# Reading the interface between a nanobody and YcfA

The target was YcfA, a predicted bacterial RNA-binding protein of the HicA-like mRNA interferase family.

Target sequence: MRLPHEDTCPYRWDTMPDMKVKEFISLLERDGWIQVRQKGSHRQFRHPTKPGTVTVAGKPSADIPPGTLASALKQAGLTLGE

Starting nanobody sequence: EVQLVESGGGVVQPGRSLRLSCAASGFTDTFYKYHWVRQAPGKGLEWIGNIFLDDSIYYNPSLKSLVTISRDDSTNTLYLQMNSLRAEDTAIYYCARLGLDTSTSTLYLYWGKGTLVTVSS

Predicted starting complex, target first:
Amino acid sequence: MRLPHEDTCPYRWDTMPDMKVKEFISLLERDGWIQVRQKGSHRQFRHPTKPGTVTVAGKPSADIPPGTLASALKQAGLTLGE
Amino acid sequence: EVQLVESGGGVVQPGRSLRLSCAASGFTDTFYKYHWVRQAPGKGLEWIGNIFLDDSIYYNPSLKSLVTISRDDSTNTLYLQMNSLRAEDTAIYYCARLGLDTSTSTLYLYWGKGTLVTVSS
Repeated sequence: MRLPHEDTCPYRWDTMPDMKVKEFISLLERDGWIQVRQKGSHRQFRHPTKPGTVTVAGKPSADIPPGTLASALKQAGLTLGE
Repeated sequence: EVQLVESGGGVVQPGRSLRLSCAASGFTDTFYKYHWVRQAPGKGLEWIGNIFLDDSIYYNPSLKSLVTISRDDSTNTLYLQMNSLRAEDTAIYYCARLGLDTSTSTLYLYWGKGTLVTVSS
């Protein structure tokens, strides 16, 4: 069951600090993205049916900056429900 | 089908401690981002804290000294330990988990039904 979230709390728990690099990589892989390149801490992913590439930077334990995460979700075609 | 079930609520006296549990089932991903949230009667939702896959934990600063979040991966169970309970801690306590619906490529926050804690003498 999903409850509507009213913004009566100033903390935005769906975006900040909301995801580490390792967690986002797991999310991409679960959605069908496949890592096709890695150079240092930069990993590139492609999807068999979605256009473009998604680049994920940073060590697995690092937090993803909110603007970077928003951009990456959009590039991956991942929407936020609710 | 995904499911979150909170338990451990009840009537307790002020000053006592209580441990709540959240049992998760049906999630097929390795994405462990959980929250504890509470709602006191007539009030909005109050975020208590969260726990990430790597066991990093963040707390609401106003509650940090009163609560501890932990988990047991072998049983897919999340815990909330609450100490020195007060009447204002009376609330329905929910756990929530971020999950991906792969059929729609949509991230949802899945909620349990809640467990009631009443702190009363």

All structures and outcomes here came from computation, and none was measured. Numbering is sequential along each chain rather than by an antibody scheme, and residues belong to the binder unless labelled as the target's.

In the starting model, CDR1 and CDR2 lay along the target helix carrying E23, S26, L27, R30 and D31, and the loop before it. CDR3 reached from that helix to target T79, L80 and G81, while the framework covered target W13. This design was the current lead as the trials began.

## CDR3 and the surrounding contacts

Trial 1 combined L100E and Y108Q. L100 had rested against target L27, R30 and D31, and Y108 against target G81. After these replacements, the binder was predicted to bind far more loosely. No reliable pose emerged. Lost hydrophobic surface and a negative charge near target D31 were both plausible causes.

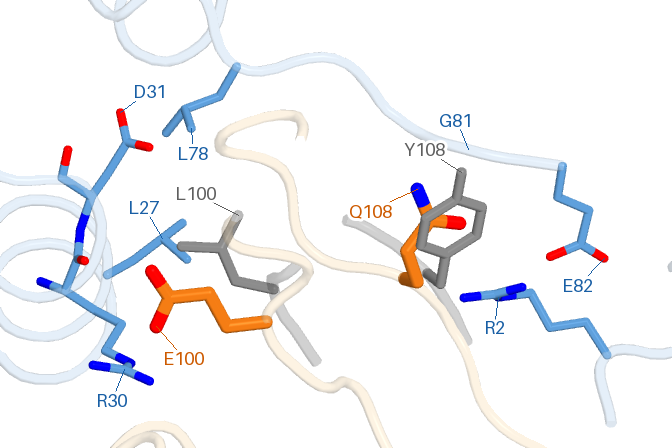
L100E and Y108Q overlaid on the earlier pose near target L27, R30, D31 and G81, with old side chains gray, new ones orange and target residues blue. Each close-up shows one of several predicted models, with close polar atoms joined by dashes; a bond that most other predictions lack is treated as absent in the text.

Trial 2 made T30L, T102E and L107Y. T30 had hydrogen-bonded to target S26, and T102 had touched target R30. L107 had nestled against target L27 and L80 while pairing its backbone with target T79 and G81. The variant was predicted to be strongly affinity-lowering. Its placement was uncertain, though tyrosine may have fitted poorly between the target leucines.

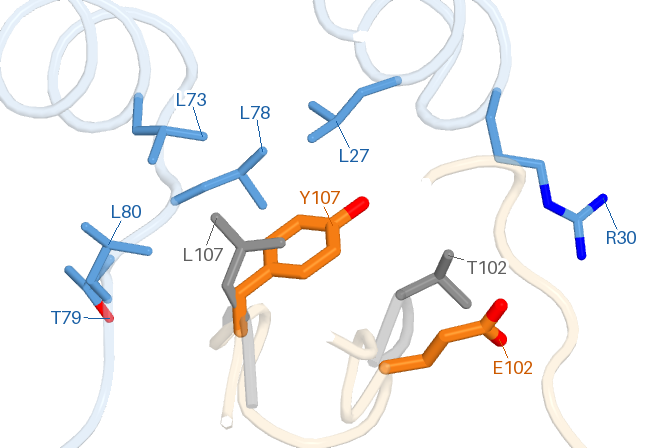
L107Y and T102E with target L27, R30, T79 and L80.

Trial 3 altered the same contacts with T30N, T102W and L107Q. This variant was modelled as a much weaker binder than the current lead. There was no dependable structure to inspect, but a polar glutamine would be an unlikely match for the hydrophobic patch beneath L107.

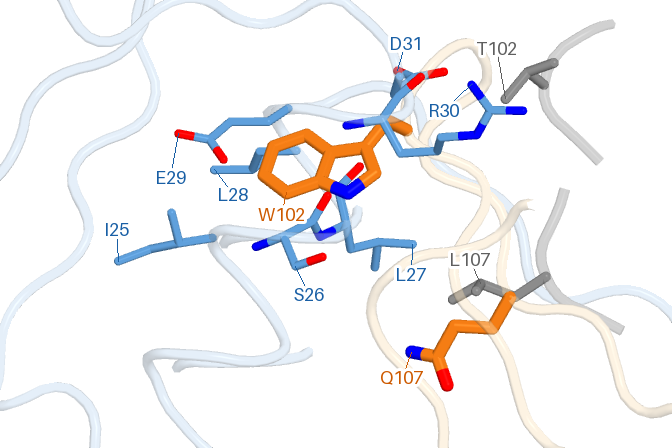
L107Q and T102W overlaid on the earlier pose near target L27 and R30.

Trial 4 paired Y58Q with T106M. Y58 had only grazed target K20 and D63, whereas T106 had hydrogen-bonded to target T79. The predicted consequence was weakened binding. The pose was unresolved, although methionine lacks the hydroxyl that probably made threonine useful.

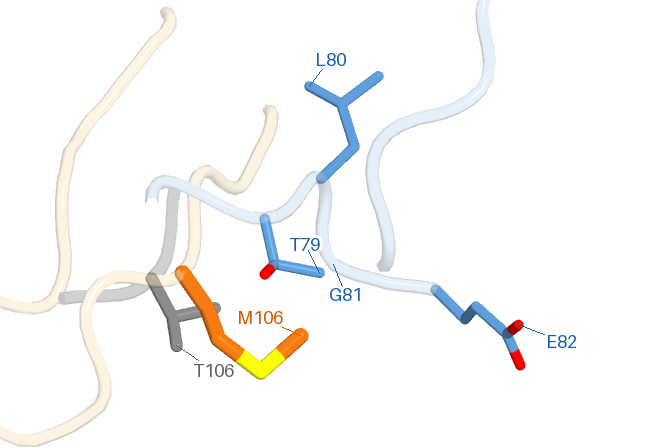
T106M beside target T79, L80 and G81.

Trial 5 combined T30N, K33R and L100W. T30 had bonded to target S26, K33 had touched target D18 and hydrogen-bonded to its backbone, and L100 had leaned on the target helix. Here, computed binding got much worse. The binder could not be placed reliably, so crowding by the larger side chains remained a guess.

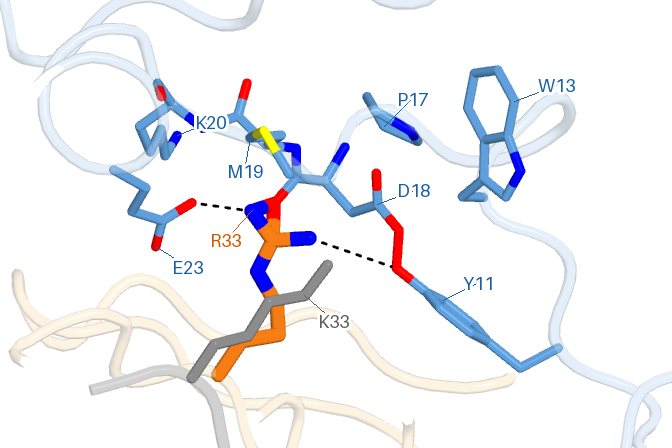
K33R among target D18, M19, K20 and E23.

Trial 6 made T106L alone, replacing the hydrogen-bond partner of target T79. The verdict was that predicted binding worsened. No trustworthy pose resulted, but the single replacement suggested that a small, hydroxyl-bearing side chain suited this spot better than a larger hydrophobic one.

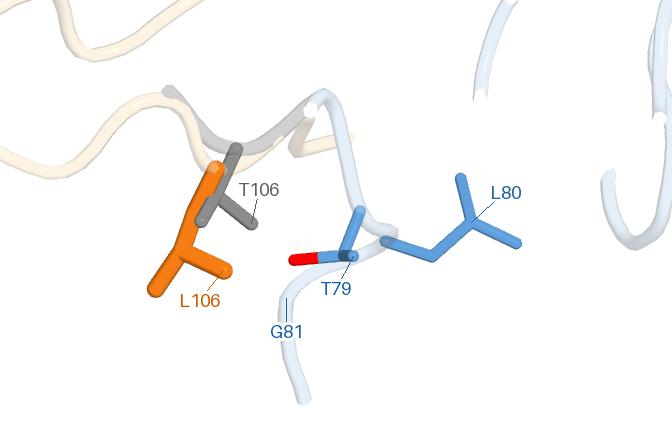
T106L beside target T79, L80 and G81.

Trial 7 joined H35W and L107V. H35 had contacted target W13, and L107 had touched target L27 and L80. Afterwards, the binder was expected to bind more loosely. The geometry was unclear: valine may have been too short to reach both leucines, or tryptophan too bulky at position 35.

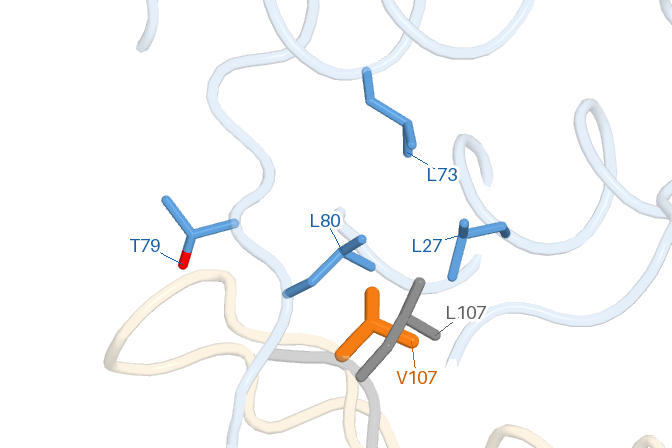
L107V with target L27, L73 and L80.

Trial 8 made K33W and L107N, changing the residues that had met target D18 and the target leucine pair, respectively. The variant was classed as affinity-lowering in the prediction. It had no well-defined pose. Losing the lysine's hydrogen bond or putting an amide against the leucines could each have contributed.

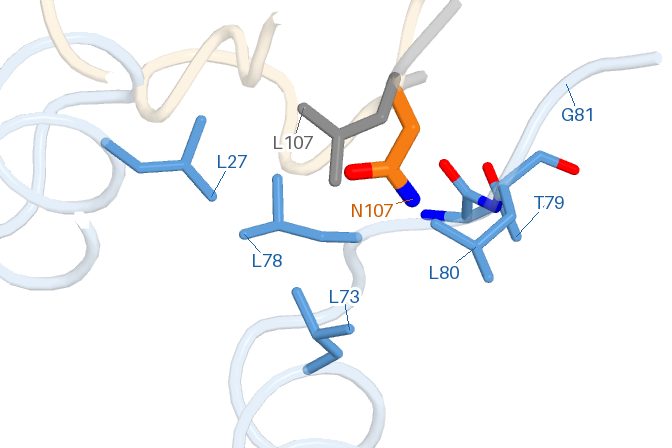
L107N overlaid on the earlier pose near target L27 and L80.

Trial 9 tested S105G. S105 had hydrogen-bonded to target D31 and K50 and paired its backbone with target T79. The variant was a weaker predicted binder than the current lead. Its contacts could not be assigned, but glycine probably cost both the hydroxyl's bonds and some loop rigidity.

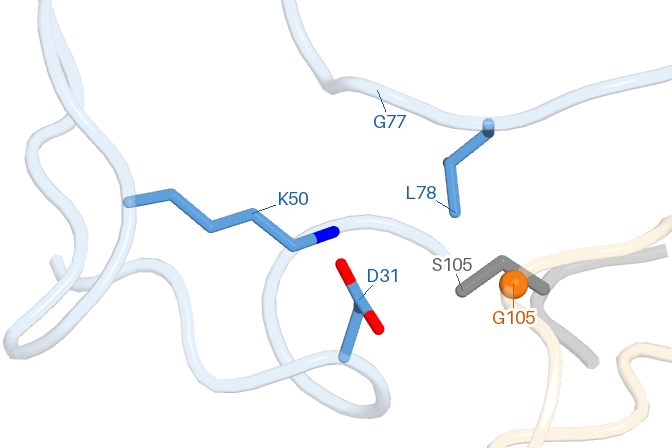
S105G near target D31 and K50.

## CDR1 and CDR2 along the target helix

Trial 10 combined T28P and T30L. The two threonines had hydrogen-bonded to target R30 and S26, respectively. The computed consequence was strengthened binding, and the variant became the current lead.

P28 lay against target R30, while L30 made no lasting contact. Y32 gained contact with target L27, but D29 lost target R30, and F31 lost target M19 and E23. These exchanges did not clearly explain the gain. Proline may have stiffened CDR1, although neither replacement was tested alone.

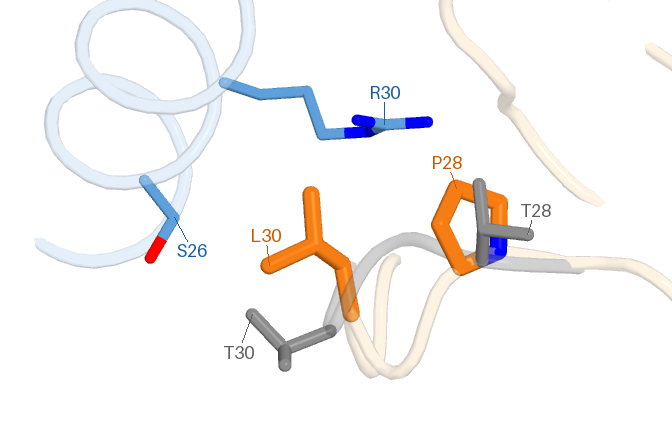
T28P and T30L with target S26 and R30.

Trial 11 made L30T, I57T and Y58D. Neither L30 nor I57 had held a steady contact, and Y58 had merely brushed target K20 and D63. This time, modelled binding got better, and all three replacements joined P28 in the current lead.

The pose shifted. D58 formed a salt bridge with target K20, and the backbone of the restored T30 hydrogen-bonded to target R30. K33 traded its bond to target D18 for a salt bridge with target E23, and H35 met target M16, while P28 and Y32 lost their helix contacts. Better charge pairing was a plausible reason, though the credit belonged to the set.

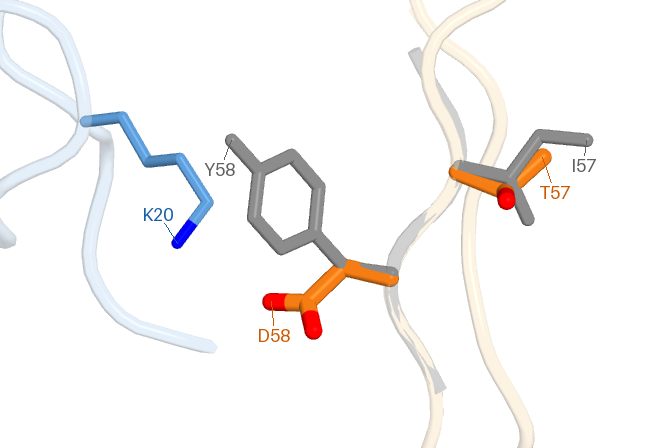
Y58D and I57T with target K20, the old binder overlaid on the new pose.

Trial 12 combined F31H, N50P and D54L. F31 had covered target S26, L27 and R30, N50 had skimmed target P17, and D54 had formed a salt bridge with target K22. The verdict was that predicted binding worsened sharply.

In a shifted pose, H31 touched only target S26, P50 had no stable contact, and L54 met target K22 without pairing its charge. The K33 salt bridge and a hydrogen bond from S56 to target K22 also disappeared. New contacts from Y32 and Y110 apparently could not offset the lost charge pairs and helix packing.

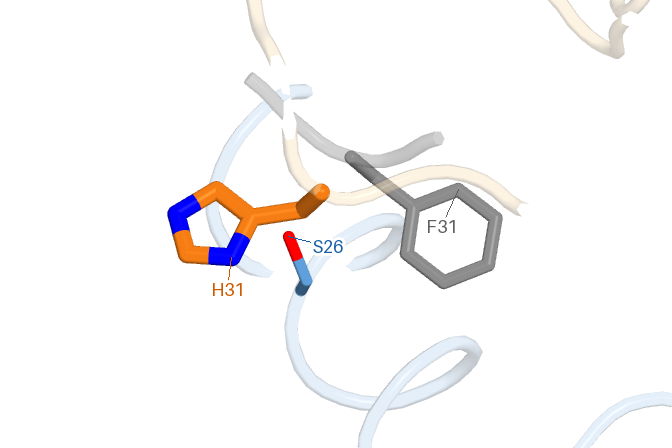
F31H with target S26, the old binder overlaid on the new pose.

## CDR3 and the charged patch around CDR2

Trial 13 made S105D, L107G and L109A. S105 had bonded to target K50 and T79, L107 had sat on target L27 and L80, and L109 on target W13 and M16. After these replacements, the binder was predicted to bind much more loosely. No convincing pose was found. Trimming two leucines probably removed substantial hydrophobic contact, and aspartate may have been repelled by target D31.

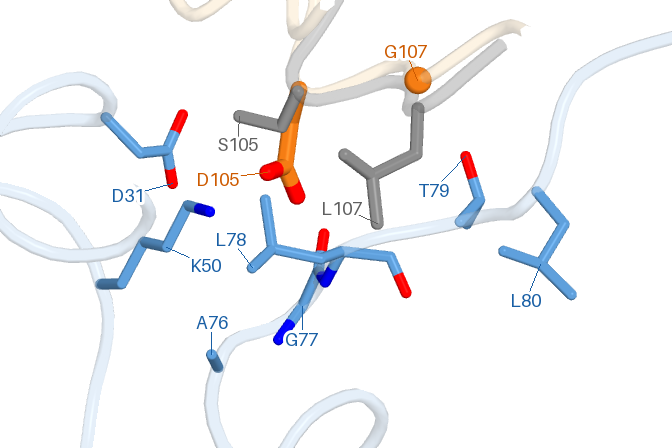
L107G and S105D overlaid on the earlier pose near target D31, K50, T79 and L80.

Trial 14 tested G99S, at a position with no persistent target contact. The variant was predicted to be affinity-enhancing and became the current lead. S99 made no steady contact either, so the interface did not explain the result. Serine may have restricted CDR3 to a more suitable shape.

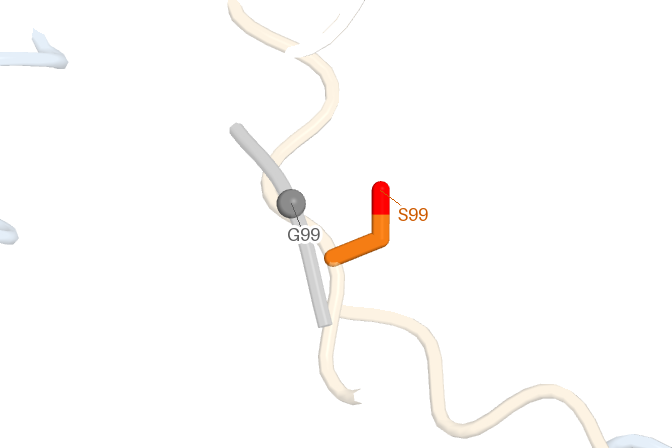
G99S, with no target residue close enough to be drawn.

Trial 15 made D58E, lengthening the side chain that had formed a salt bridge with target K20. The variant was about the same as the current lead in predicted binding, and D58 stayed. E58 kept the bridge and touched target P17, which H35 no longer did. Charge seemed to matter more here than exact length.

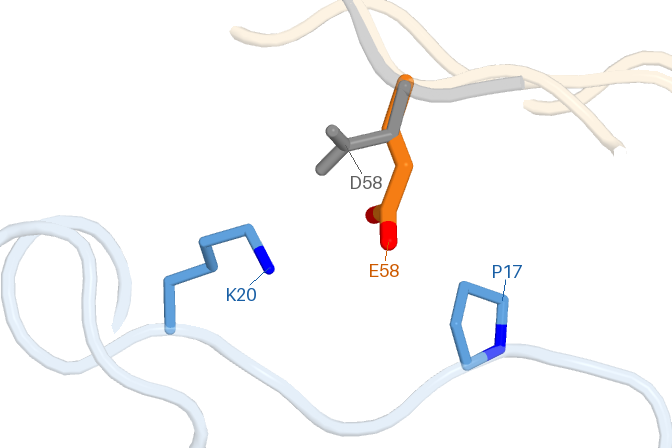
D58E with target P17 and K20.

Trial 16 paired T106S with L107M. T106 had hydrogen-bonded to target T79, and L107 had contacted target L27 and L80 and the backbone of target T79 and G81. The modelled consequence was weakened binding.

Both new residues kept those contacts. Elsewhere, S105 lost its bond to target D31, while F31 gained target M19 and E23, and W111 gained target Y11. The contacts gave no clear explanation, though the lost bond or the greater flexibility of the new residues may have mattered.

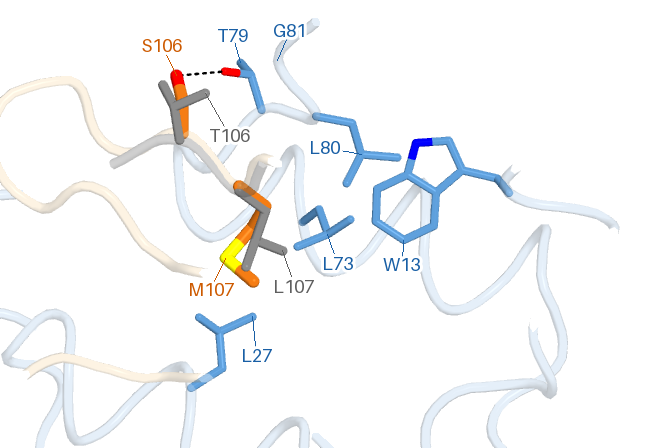
L107M and T106S with target L27, T79, L80 and G81.

Trial 17 combined K33G, N50Y and F52I. K33 had formed a salt bridge with target E23, N50 had lightly touched target P17, and F52 had pressed against target E23 and S26. Here, computed binding got far worse.

The pose moved, with G33 scarcely reaching target E23, Y50 meeting target K20, and I52 touching target K22 and E23. T30 and Y32 gained helix packing, but T30 lost its backbone bond and F31 lost target S26 and L27. Removing both a charge partner and an aromatic ring from around target E23 probably loosened the hold on the helix.

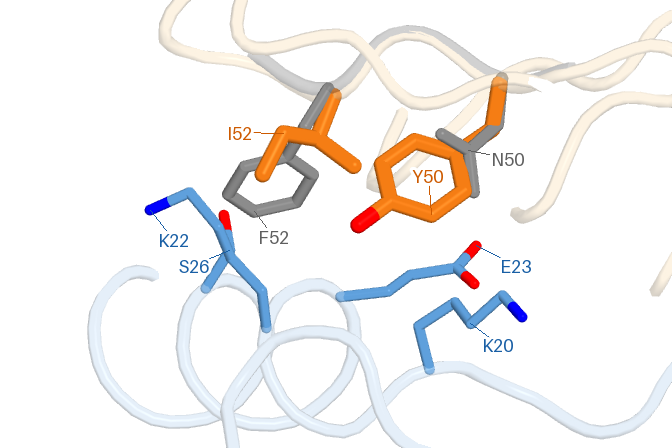
F52I and N50Y with target K20, K22, E23 and S26, the old binder overlaid on the new pose.

## The whole interface

The best design overall was the trial 14 variant, which carried T28P, I57T, Y58D and G99S and was predicted to bind far better than the start. Its interface was modelled with confidence.

Final sequence: EVQLVESGGGVVQPGRSLRLSCAASGFPDTFYKYHWVRQAPGKGLEWIGNIFLDDSTDYNPSLKSLVTISRDDSTNTLYLQMNSLRAEDTAIYYCARLSLDTSTSTLYLYWGKGTLVTVSS

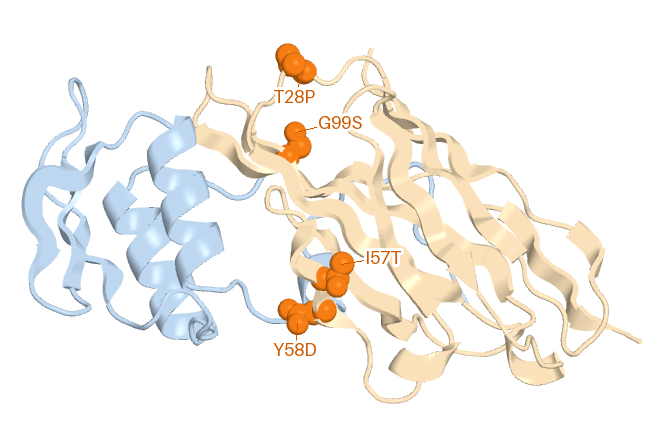
The final complex, with the target pale blue, the binder pale orange and the side chains that differ from the start as orange spheres.

The predictions favored complementary charges along the target helix and the loop before it: K33 opposite target E23, D54 opposite target K22, and either acidic residue at position 58 opposite target K20. Aromatic F31 and F52 covered the helix, while L109 and W111 packed around target R12 and M16.

In CDR3, they favored leucines at positions 100 and 107 against target L27, backbone pairing with target T79 and G81, and small hydroxyl-bearing side chains at 105 and 106. Single replacements directly supported S105, T106 and serine over glycine at 99. Every variant that replaced L107 fared worse, though always alongside other changes.

The changes to avoid, by these predictions, were stripping the CDR3 hydroxyls, breaking the salt bridges, and exchanging well-packed leucines for polar, smaller or bulkier side chains.